# Reading a minibinder's interface with an AbiEi antitoxin

The starting design is a 65-residue minibinder that rests two helices and their connecting loop against a bacterial AbiEi antitoxin, a transcriptional regulator from a type IV toxin-antitoxin system.

Target: MRQLLHSLYALASAERYLFTPEDLRGLLPELSDGAFKTLLSRADRSGLLRRVCRGLYVFEPAAPRDGLLLFHAAARLRANHFNYISLETALSDAGAISQVPISWLTVMSSARSSRIDCGRWGTLEFVHTRQQPADVAEHLQYDARCRLWRATTQLALRDMRATRRSMDLVAPDRMDGSSTDEPV

Starting design: SVSKEAEDAIKHFIKDGNNSDADNLAVLVKKHKGDLKELKKAIKKVAKESGKDASEILELFDELV

Structure prediction before any mutation:
């Protein structure tokens, strides 16, 4: 426990506060698998290194508490795949949805569709896409705060239709992908 | 010149691999078709500033263009 926390206090920052078991295993290479698993369970119970979901832990002392944990979690969980913020999340952030699901993040991903319960942080939903990065690139902007590509309203609506999402909450004047680019 | 958006994306995927390098590069190359020399310069600049080796990323870049 002390060795793990020492390493995390030295390593973690607002830019790196989410860790996989593989990341944590690399800090403690001498532990047996059983001892390592027991240590993670104790760390979670301490409240310092909490389990966000299967395969991801937050080091709470370093967490920036900016409301973006689910976005950062999506990026870490699918680091080796193509992902972008789309669907209801992208539409809500663009003001195209009249009501917003609280603590629910929708991400188009080259990996399988999945819905992940992240407890107090909300729900993370991956929706599979066969679209290639180059085919959607002109409809993507990089969101440095979220650390993910973000779809335009036009692409987000196209993704809603392609994945047969309910369009009931989409504002009638925004159904064609038009964006009211108000200064933020 | 290369946008701050592009520099931020390069910084993040060089530093901790938020998306696959090939996928990130494919997006950036497509978005900067008229400025590929400047995009390549930005990759080298960010890698140098981050103390990271950009050899693999630059090889992928050369394959995409």
């Amino acid at each position: 426990m002390r060795q793990l926390l020492h390493s995390l206090y030295a390593l973690a920052s607002a830019e790196r506060y989410l860790f996989t078991p593989e990341d944590l295993r690399g800090l403690l290479p001498e532990l047996s698998d059983g001892a390592f698993k027991t240590l993670l369970s104790r760390a979670d119970r301490s409240g310092l290194l909490r389990r966000v979901c299967r395969g991801l832990y937050v080091f709470e002392p370093a967490a920036p508490r900016d409301g973006l944990l689910l976005f950062h979690a999506a990026a870490r969980l699918r680091a080796n795949h193509f992902n972008y913020i789309s669907l209801e999340t992208a539409l809500s952030d663009a003001g195209a949805i009249s009501q917003v699901p609280i603590s629910w993040l929708t991400v188009m991903s080259s990996a399988r569709s999945s819905r992940i319960d992240c407890g107090r942080w909300g729900t993370l939903e991956f929706v599979h896409t066969r679209q290639q990065p180059a085919d959607v690139a002109e409809h993507l902007q990089y969101d440095a705060r979220c650390r993910l590509w973000r779809a335009t309203t036009q692409l987000a609506l196209r993704d809603m239709r392609a994945t047969r999402r309910s369009m009931d909450l989409v504002a009638p004047d925004r159904m064609d992908g038009s964006s009211t680019d108000e200064p933020v | 010149s290369v946008s701050k958006e592009a520099e931020d994306a390069i910084k993040h995927f060089i530093k901790d691999g938020n998306n696959s390098d090939a996928d990130n590069l494919a997006v950036l190359v497509k978005k900067h078709k008229g400025d590929l020399k400047e995009l390549k310069k930005a990759i080298k600049k960010v890698a140098k500033e981050s103390g990271k080796d950009a050899s693999e990323i630059l090889e992928l870049f050369d394959e995409l263009v």

Helix 1 lies along the target's Tyr142 and Arg147, the loop sits by its Ala79 and Asn80, and helix 2 covers a largely nonpolar patch including its Phe82 and Trp149. All structures and binding outcomes here are computed, not measured. Each candidate carries one binder mutation and is compared with the reference, the best design so far.

## Asn24 to Tyr

Asn24, in helix 2, hydrogen-bonds to the target's Trp149. Would Tyr hurt the binder's grip?

Result: Yes, predicted binding weakens sharply. Tyr packs against Trp149 without the hydrogen bond, and the loop's contacts rearrange. Ring packing seems a poor substitute for the small amide.

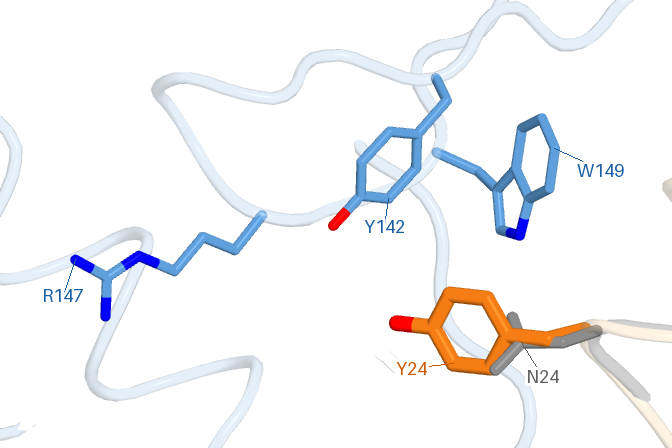
Asn24 to Tyr near Tyr142, Arg147 and Trp149, with the old side chain gray, the new one orange and target residues blue. The close-ups each come from a single predicted structure, whose polar contacts are dashed; the text goes by what most predictions agree on, which may be fewer bonds.

## Ala9 to Tyr

Ala9, in helix 1, touches the target's Tyr142 and Trp149. With Tyr, is binding tighter, looser or the same?

Result: Tighter, by prediction, and this candidate becomes the reference. Tyr meets the same aromatic residues, probably covering more of their surface. In the binder's loop, Asn19 switches from the target's Asn83 to its Arg147 backbone, and Asp21 settles against its Asn80 and His81.

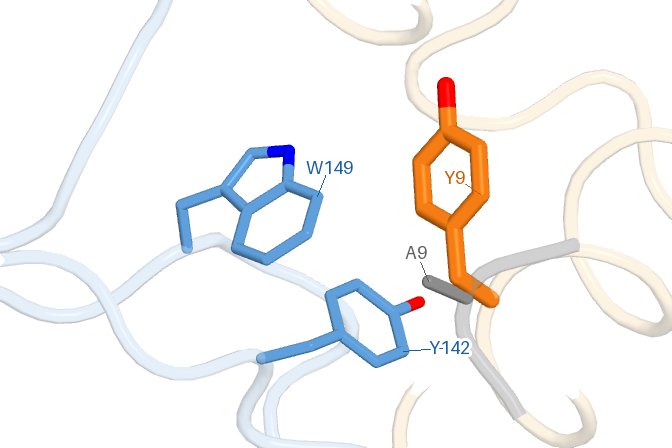
Ala9 to Tyr beside the target's Tyr142 and Trp149.

## Val27 to Ile

Val27, in helix 2, nestles among the target's Phe82, Pro133, Ala137, Leu140 and Trp149. Does Ile tend to improve or spoil binding?

Result: It is predicted to spoil it badly. Ile keeps those neighbors, but the binder's Asp16 loses its salt bridge to the target's Arg147. The extra carbon may nudge the binder out of a snug fit.

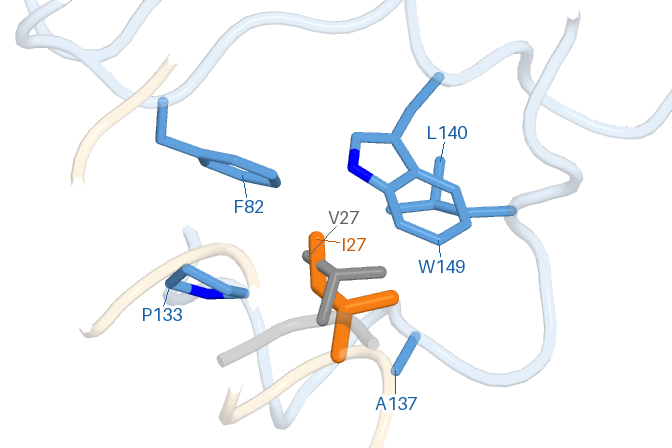
Val27 to Ile among the target's Phe82, Pro133, Ala137, Leu140 and Trp149.

## Val27 to Tyr

Val27 fills that same nonpolar pocket. Would Tyr weaken the binder's hold?

Result: Yes, the predicted loss is large. No reliable bound arrangement emerges, so the contacts cannot be read, though the ring is plausibly too big for the pocket.

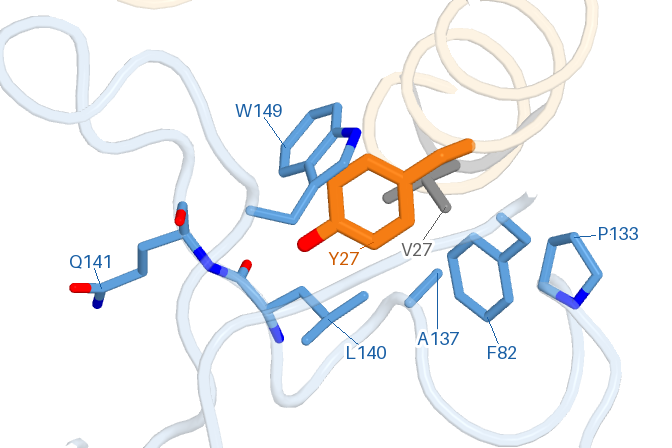
Val27 to Tyr, overlaid on the earlier design's pose, near the target's Phe82, Leu140 and Trp149.

## Asn24 to Leu

Asn24 now hydrogen-bonds to the target's His81 backbone and touches its Phe82. What is the verdict on Leu: tighter, looser or the same?

Result: Much looser in the model. Leu rests on Trp149 instead. It resembles Asn in size but its side chain cannot hydrogen-bond, which suggests that polarity matters here.

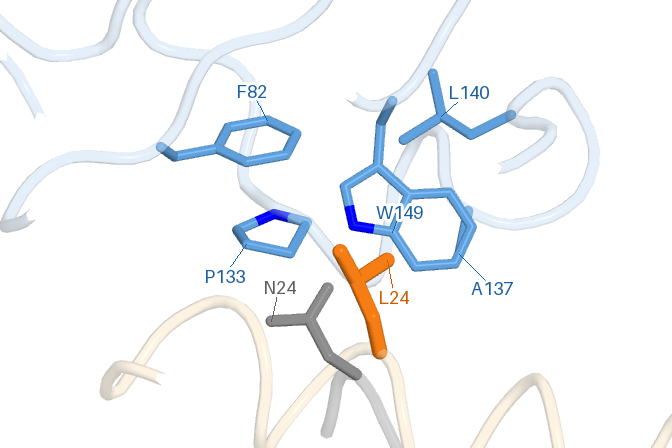
Asn24 to Leu near the target's Phe82 and Trp149, with the old binder overlaid on the new pose.

## Asp23 to Val

Asp23, in helix 2, leans on the target's Phe82 and Pro133. Is Val likely to improve or spoil binding?

Result: Predicted binding suffers greatly. Val keeps both contacts and adds His81, yet helix 1 loses its polar links to the target's Tyr142 and Arg147. The local contacts do not explain this.

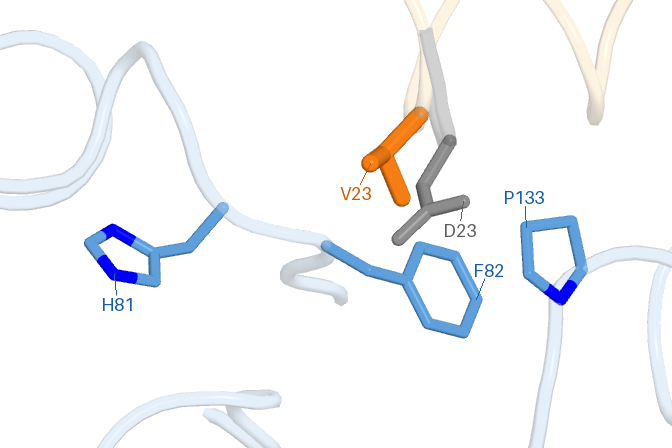
Asp23 to Val beside the target's His81, Phe82 and Pro133.

## Asp21 to Lys

Asp21, in the loop, lies against the target's Asn80 and His81. Would Lys hurt the grip?

Result: Yes, binding is expected to weaken. Lys keeps Asn80 but loses His81, so a short acidic side chain may fit this spot better.

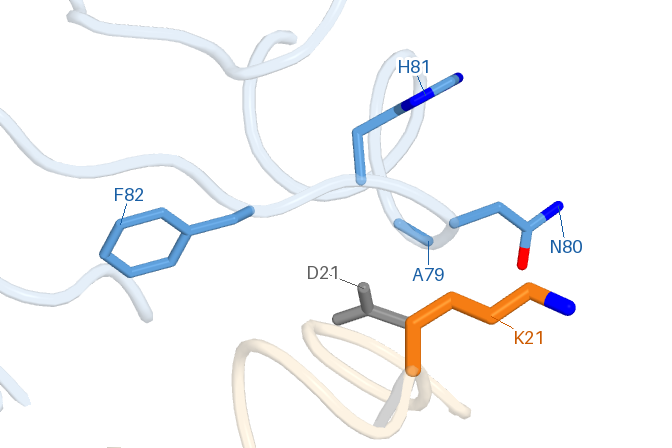
Asp21 to Lys beside the target's Asn80 and His81.

## Glu5 to Gly

Glu5, in helix 1, packs against the target's Tyr142 and hydrogen-bonds to its backbone. Does Gly make binding tighter, looser or the same?

Result: Far looser, as computed. Gly only grazes Tyr142, and several loop contacts disappear. The likely cost is the lost anchor, perhaps along with a floppier helix.

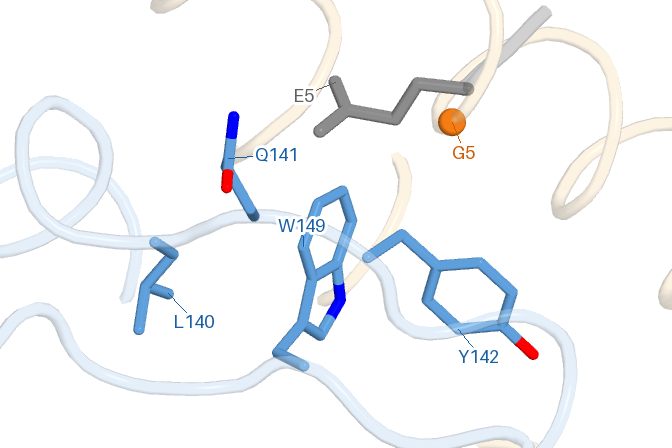
Glu5 to Gly near the target's Gln141 and Tyr142.

## Asp21 to Ile

Asp21 contacts the target's Asn80 and His81. Does Ile tend to help or harm binding?

Result: It is predicted to harm it greatly. Ile finds no lasting partner, and the binder's Asp16 and Asn19 let go of the target's Arg147. As with Lys, the loop may miss its short acid.

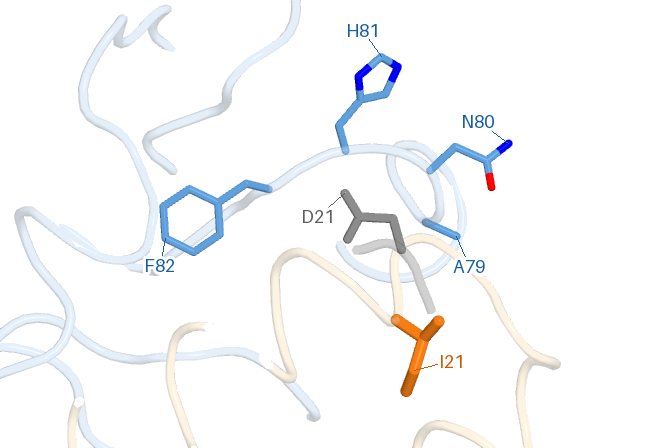
Asp21 to Ile near the target's Asn80 and His81.

## Lys30 to Tyr

Lys30, in helix 2, touches the target's Ala137. Would Tyr loosen the hold?

Result: No, predicted binding holds about steady, and the reference keeps Lys. Tyr also touches Ala137, suggesting an edge position where either side chain will do.

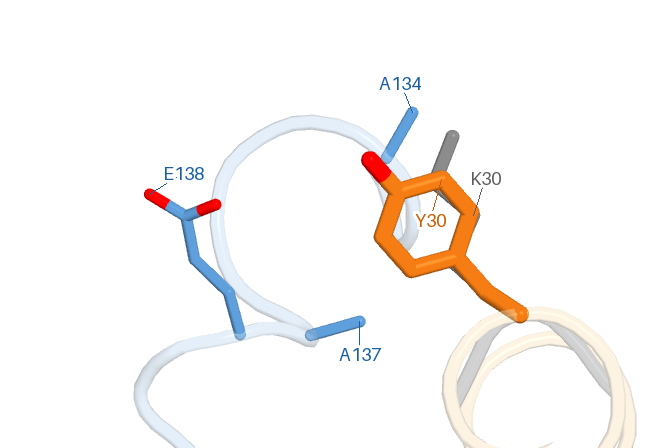
Lys30 to Tyr near the target's Ala134, Ala137 and Glu138.

## Lys31 to Ser

Lys31, in helix 2, lies across the target's Ala137 and Trp149 and hydrogen-bonds to its Leu140 backbone. Is Ser tighter, looser or the same?

Result: Looser, by prediction. Ser just brushes Ala137. It is probably too short to supply either the packing or the hydrogen bond.

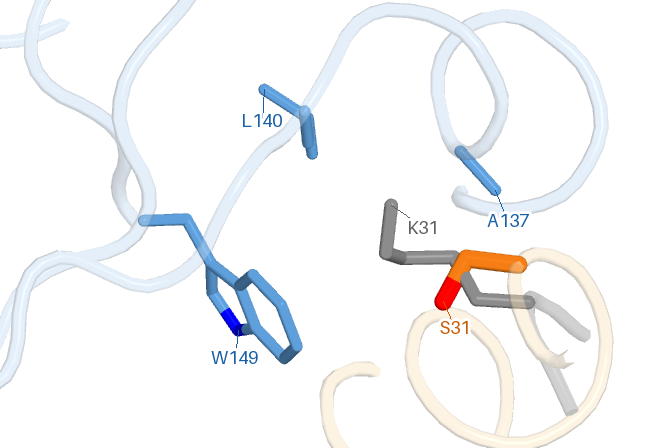
Lys31 to Ser near the target's Ala137, Leu140 and Trp149.

## Asn19 to Ala

Asn19, in the loop, hydrogen-bonds to the target's Arg147 backbone. Will Ala improve or spoil binding?

Result: Modelled binding drops steeply. Ala makes only faint contact with the target's Ala79, and the binder's His12 and Asp16 lose contacts too. The amide may steady this whole region.

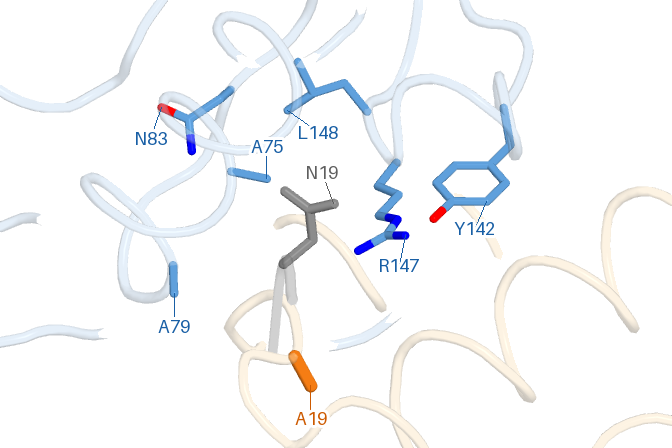
Asn19 to Ala near the target's Ala79, Asn83 and Arg147.

## Glu5 to Ala

Glu5 holds the target's Tyr142 by packing and a backbone hydrogen bond. Would Ala hurt the grip?

Result: Yes, severely, according to the prediction. Ala scarcely reaches Tyr142. Since Ala favors helices, the loss with both Ala and Gly points to Glu's missing contacts more than to flexibility.

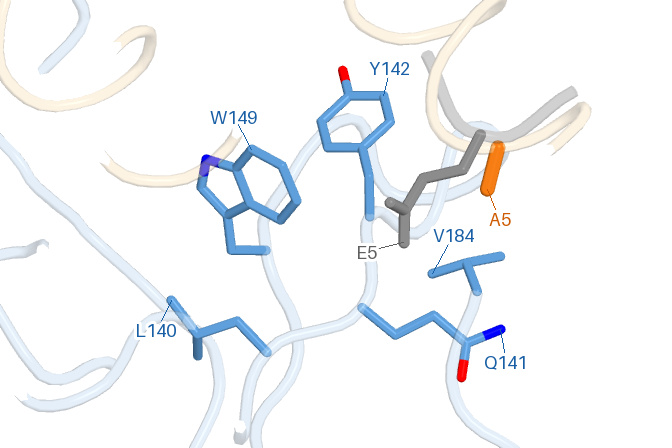
Glu5 to Ala near the target's Gln141, Tyr142 and Trp149.

## Asp16 to Lys

Asp16, in helix 1, forms a salt bridge with the target's Arg147. With Lys, is the verdict tighter, looser or the same?

Result: Much looser in the prediction. Lys makes no stable contact, and nearby hydrogen bonds vanish. Reversing the charge probably turns attraction into repulsion.

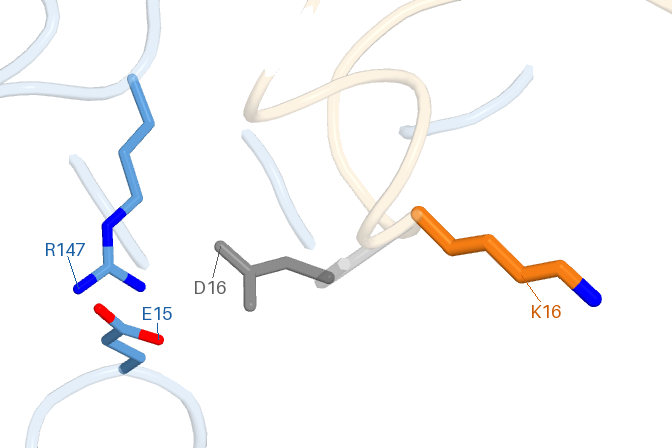
Asp16 to Lys near the target's Glu15 and Arg147.

## Ala26 to Trp

Ala26, in helix 2, touches the target's Pro133. Does Trp tend to improve or spoil binding?

Result: It is expected to spoil it considerably. Trp contacts the target's Ala134 instead, and the binder's Lys31 leaves Ala137. The bulky ring may prop the helix away.

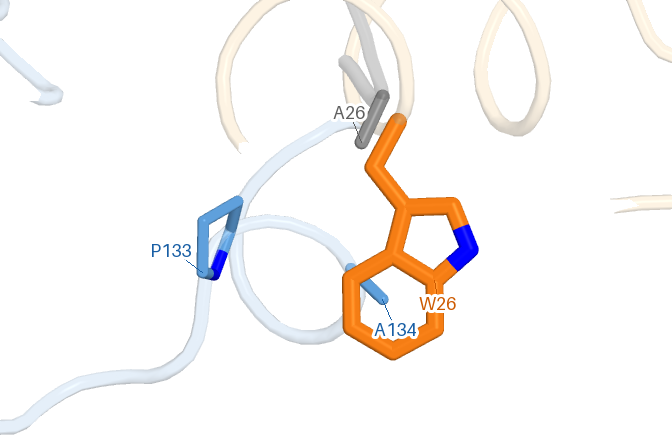
Ala26 to Trp beside the target's Pro133 and Ala134.

## Asn24 to Gly

Asn24 bonds to the target's His81 backbone and packs against its Phe82. Would Gly weaken the hold?

Result: Yes, predicted binding falls, though less than with Tyr or Leu. Gly's backbone hydrogen-bonds to the target's Trp149. All three replacements lack the amide, and Gly may cost least because it crowds nothing.

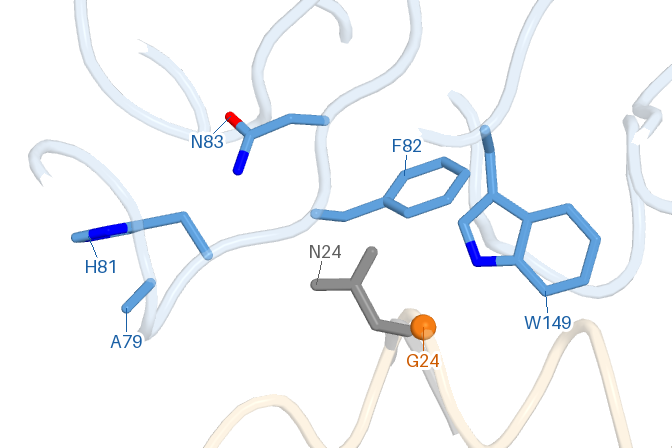
Asn24 to Gly near the target's His81, Phe82 and Trp149.

## Asn18 to Asp

Asn18, in the loop, only skims the target's Ala75, Arg76 and Arg147. Is Asp tighter, looser or the same?

Result: Tighter, as modelled, and this candidate becomes the reference, keeping Tyr9. Asp forms salt bridges with both arginines, and the binder's Asp16 backbone gains a hydrogen bond to Arg76. Since the shape hardly changes, the negative charge is the likely cause.

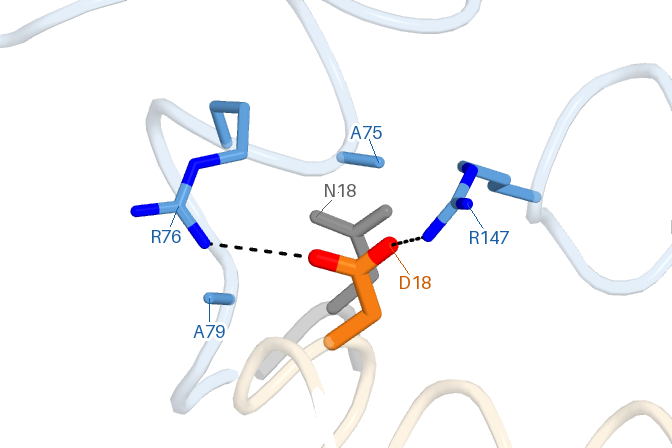
Asn18 to Asp near the target's Ala75, Arg76 and Arg147.

## Ser20 to Asp

Ser20, in the loop, hydrogen-bonds to the target's Asn80 and pairs backbone to backbone with its Ala79. Is Asp likely to improve or spoil binding?

Result: Predicted binding worsens greatly. The backbone pairing survives, but the Asn80 bond goes, as does the salt bridge from the binder's Asp18 to the target's Arg76. Another acid may unsettle an already acidic loop.

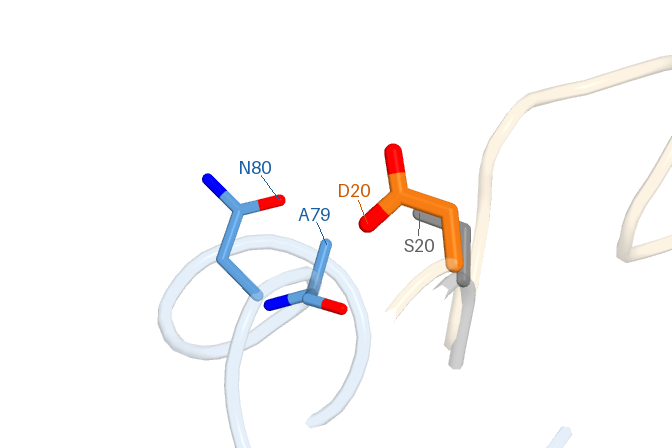
Ser20 to Asp beside the target's Ala79 and Asn80.

## The final design and what the target wants

The best design carries Ala9 to Tyr and Asn18 to Asp. It is predicted to bind better than the start, and its interface is modelled with confidence.

Final design: SVSKEAEDYIKHFIKDGDNSDADNLAVLVKKHKGDLKELKKAIKKVAKESGKDASEILELFDELV

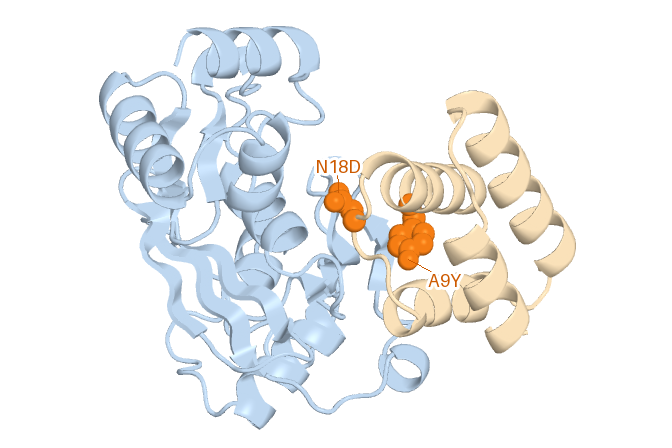
The final complex, with the target pale blue, the binder pale orange and the changed side chains as orange spheres.

Along helix 1, the predictions favor Glu5 reaching the target's Tyr142 backbone and an aromatic Tyr9 against its Tyr142 and Trp149. The binder's Asp8 and His12 also contact Tyr142 but were not varied. Facing the target's Arg76 and Arg147, the predictions favor acids at binder positions 16 and 18, while the rest of the loop does best with short polar residues: Asn19, Ser20 and Asp21.

On helix 2, they favor a compact Val27 in the nonpolar pocket, polar Asp23 and Asn24, a small Ala26 and a long Lys31, while position 30 tolerates Lys or Tyr. They argue against added bulk at binder positions 24, 26 and 27, shortened side chains at 5, 19 and 31, positive charge at 16 or 21, nonpolar replacements at 21, 23 or 24, and an extra acid at 20.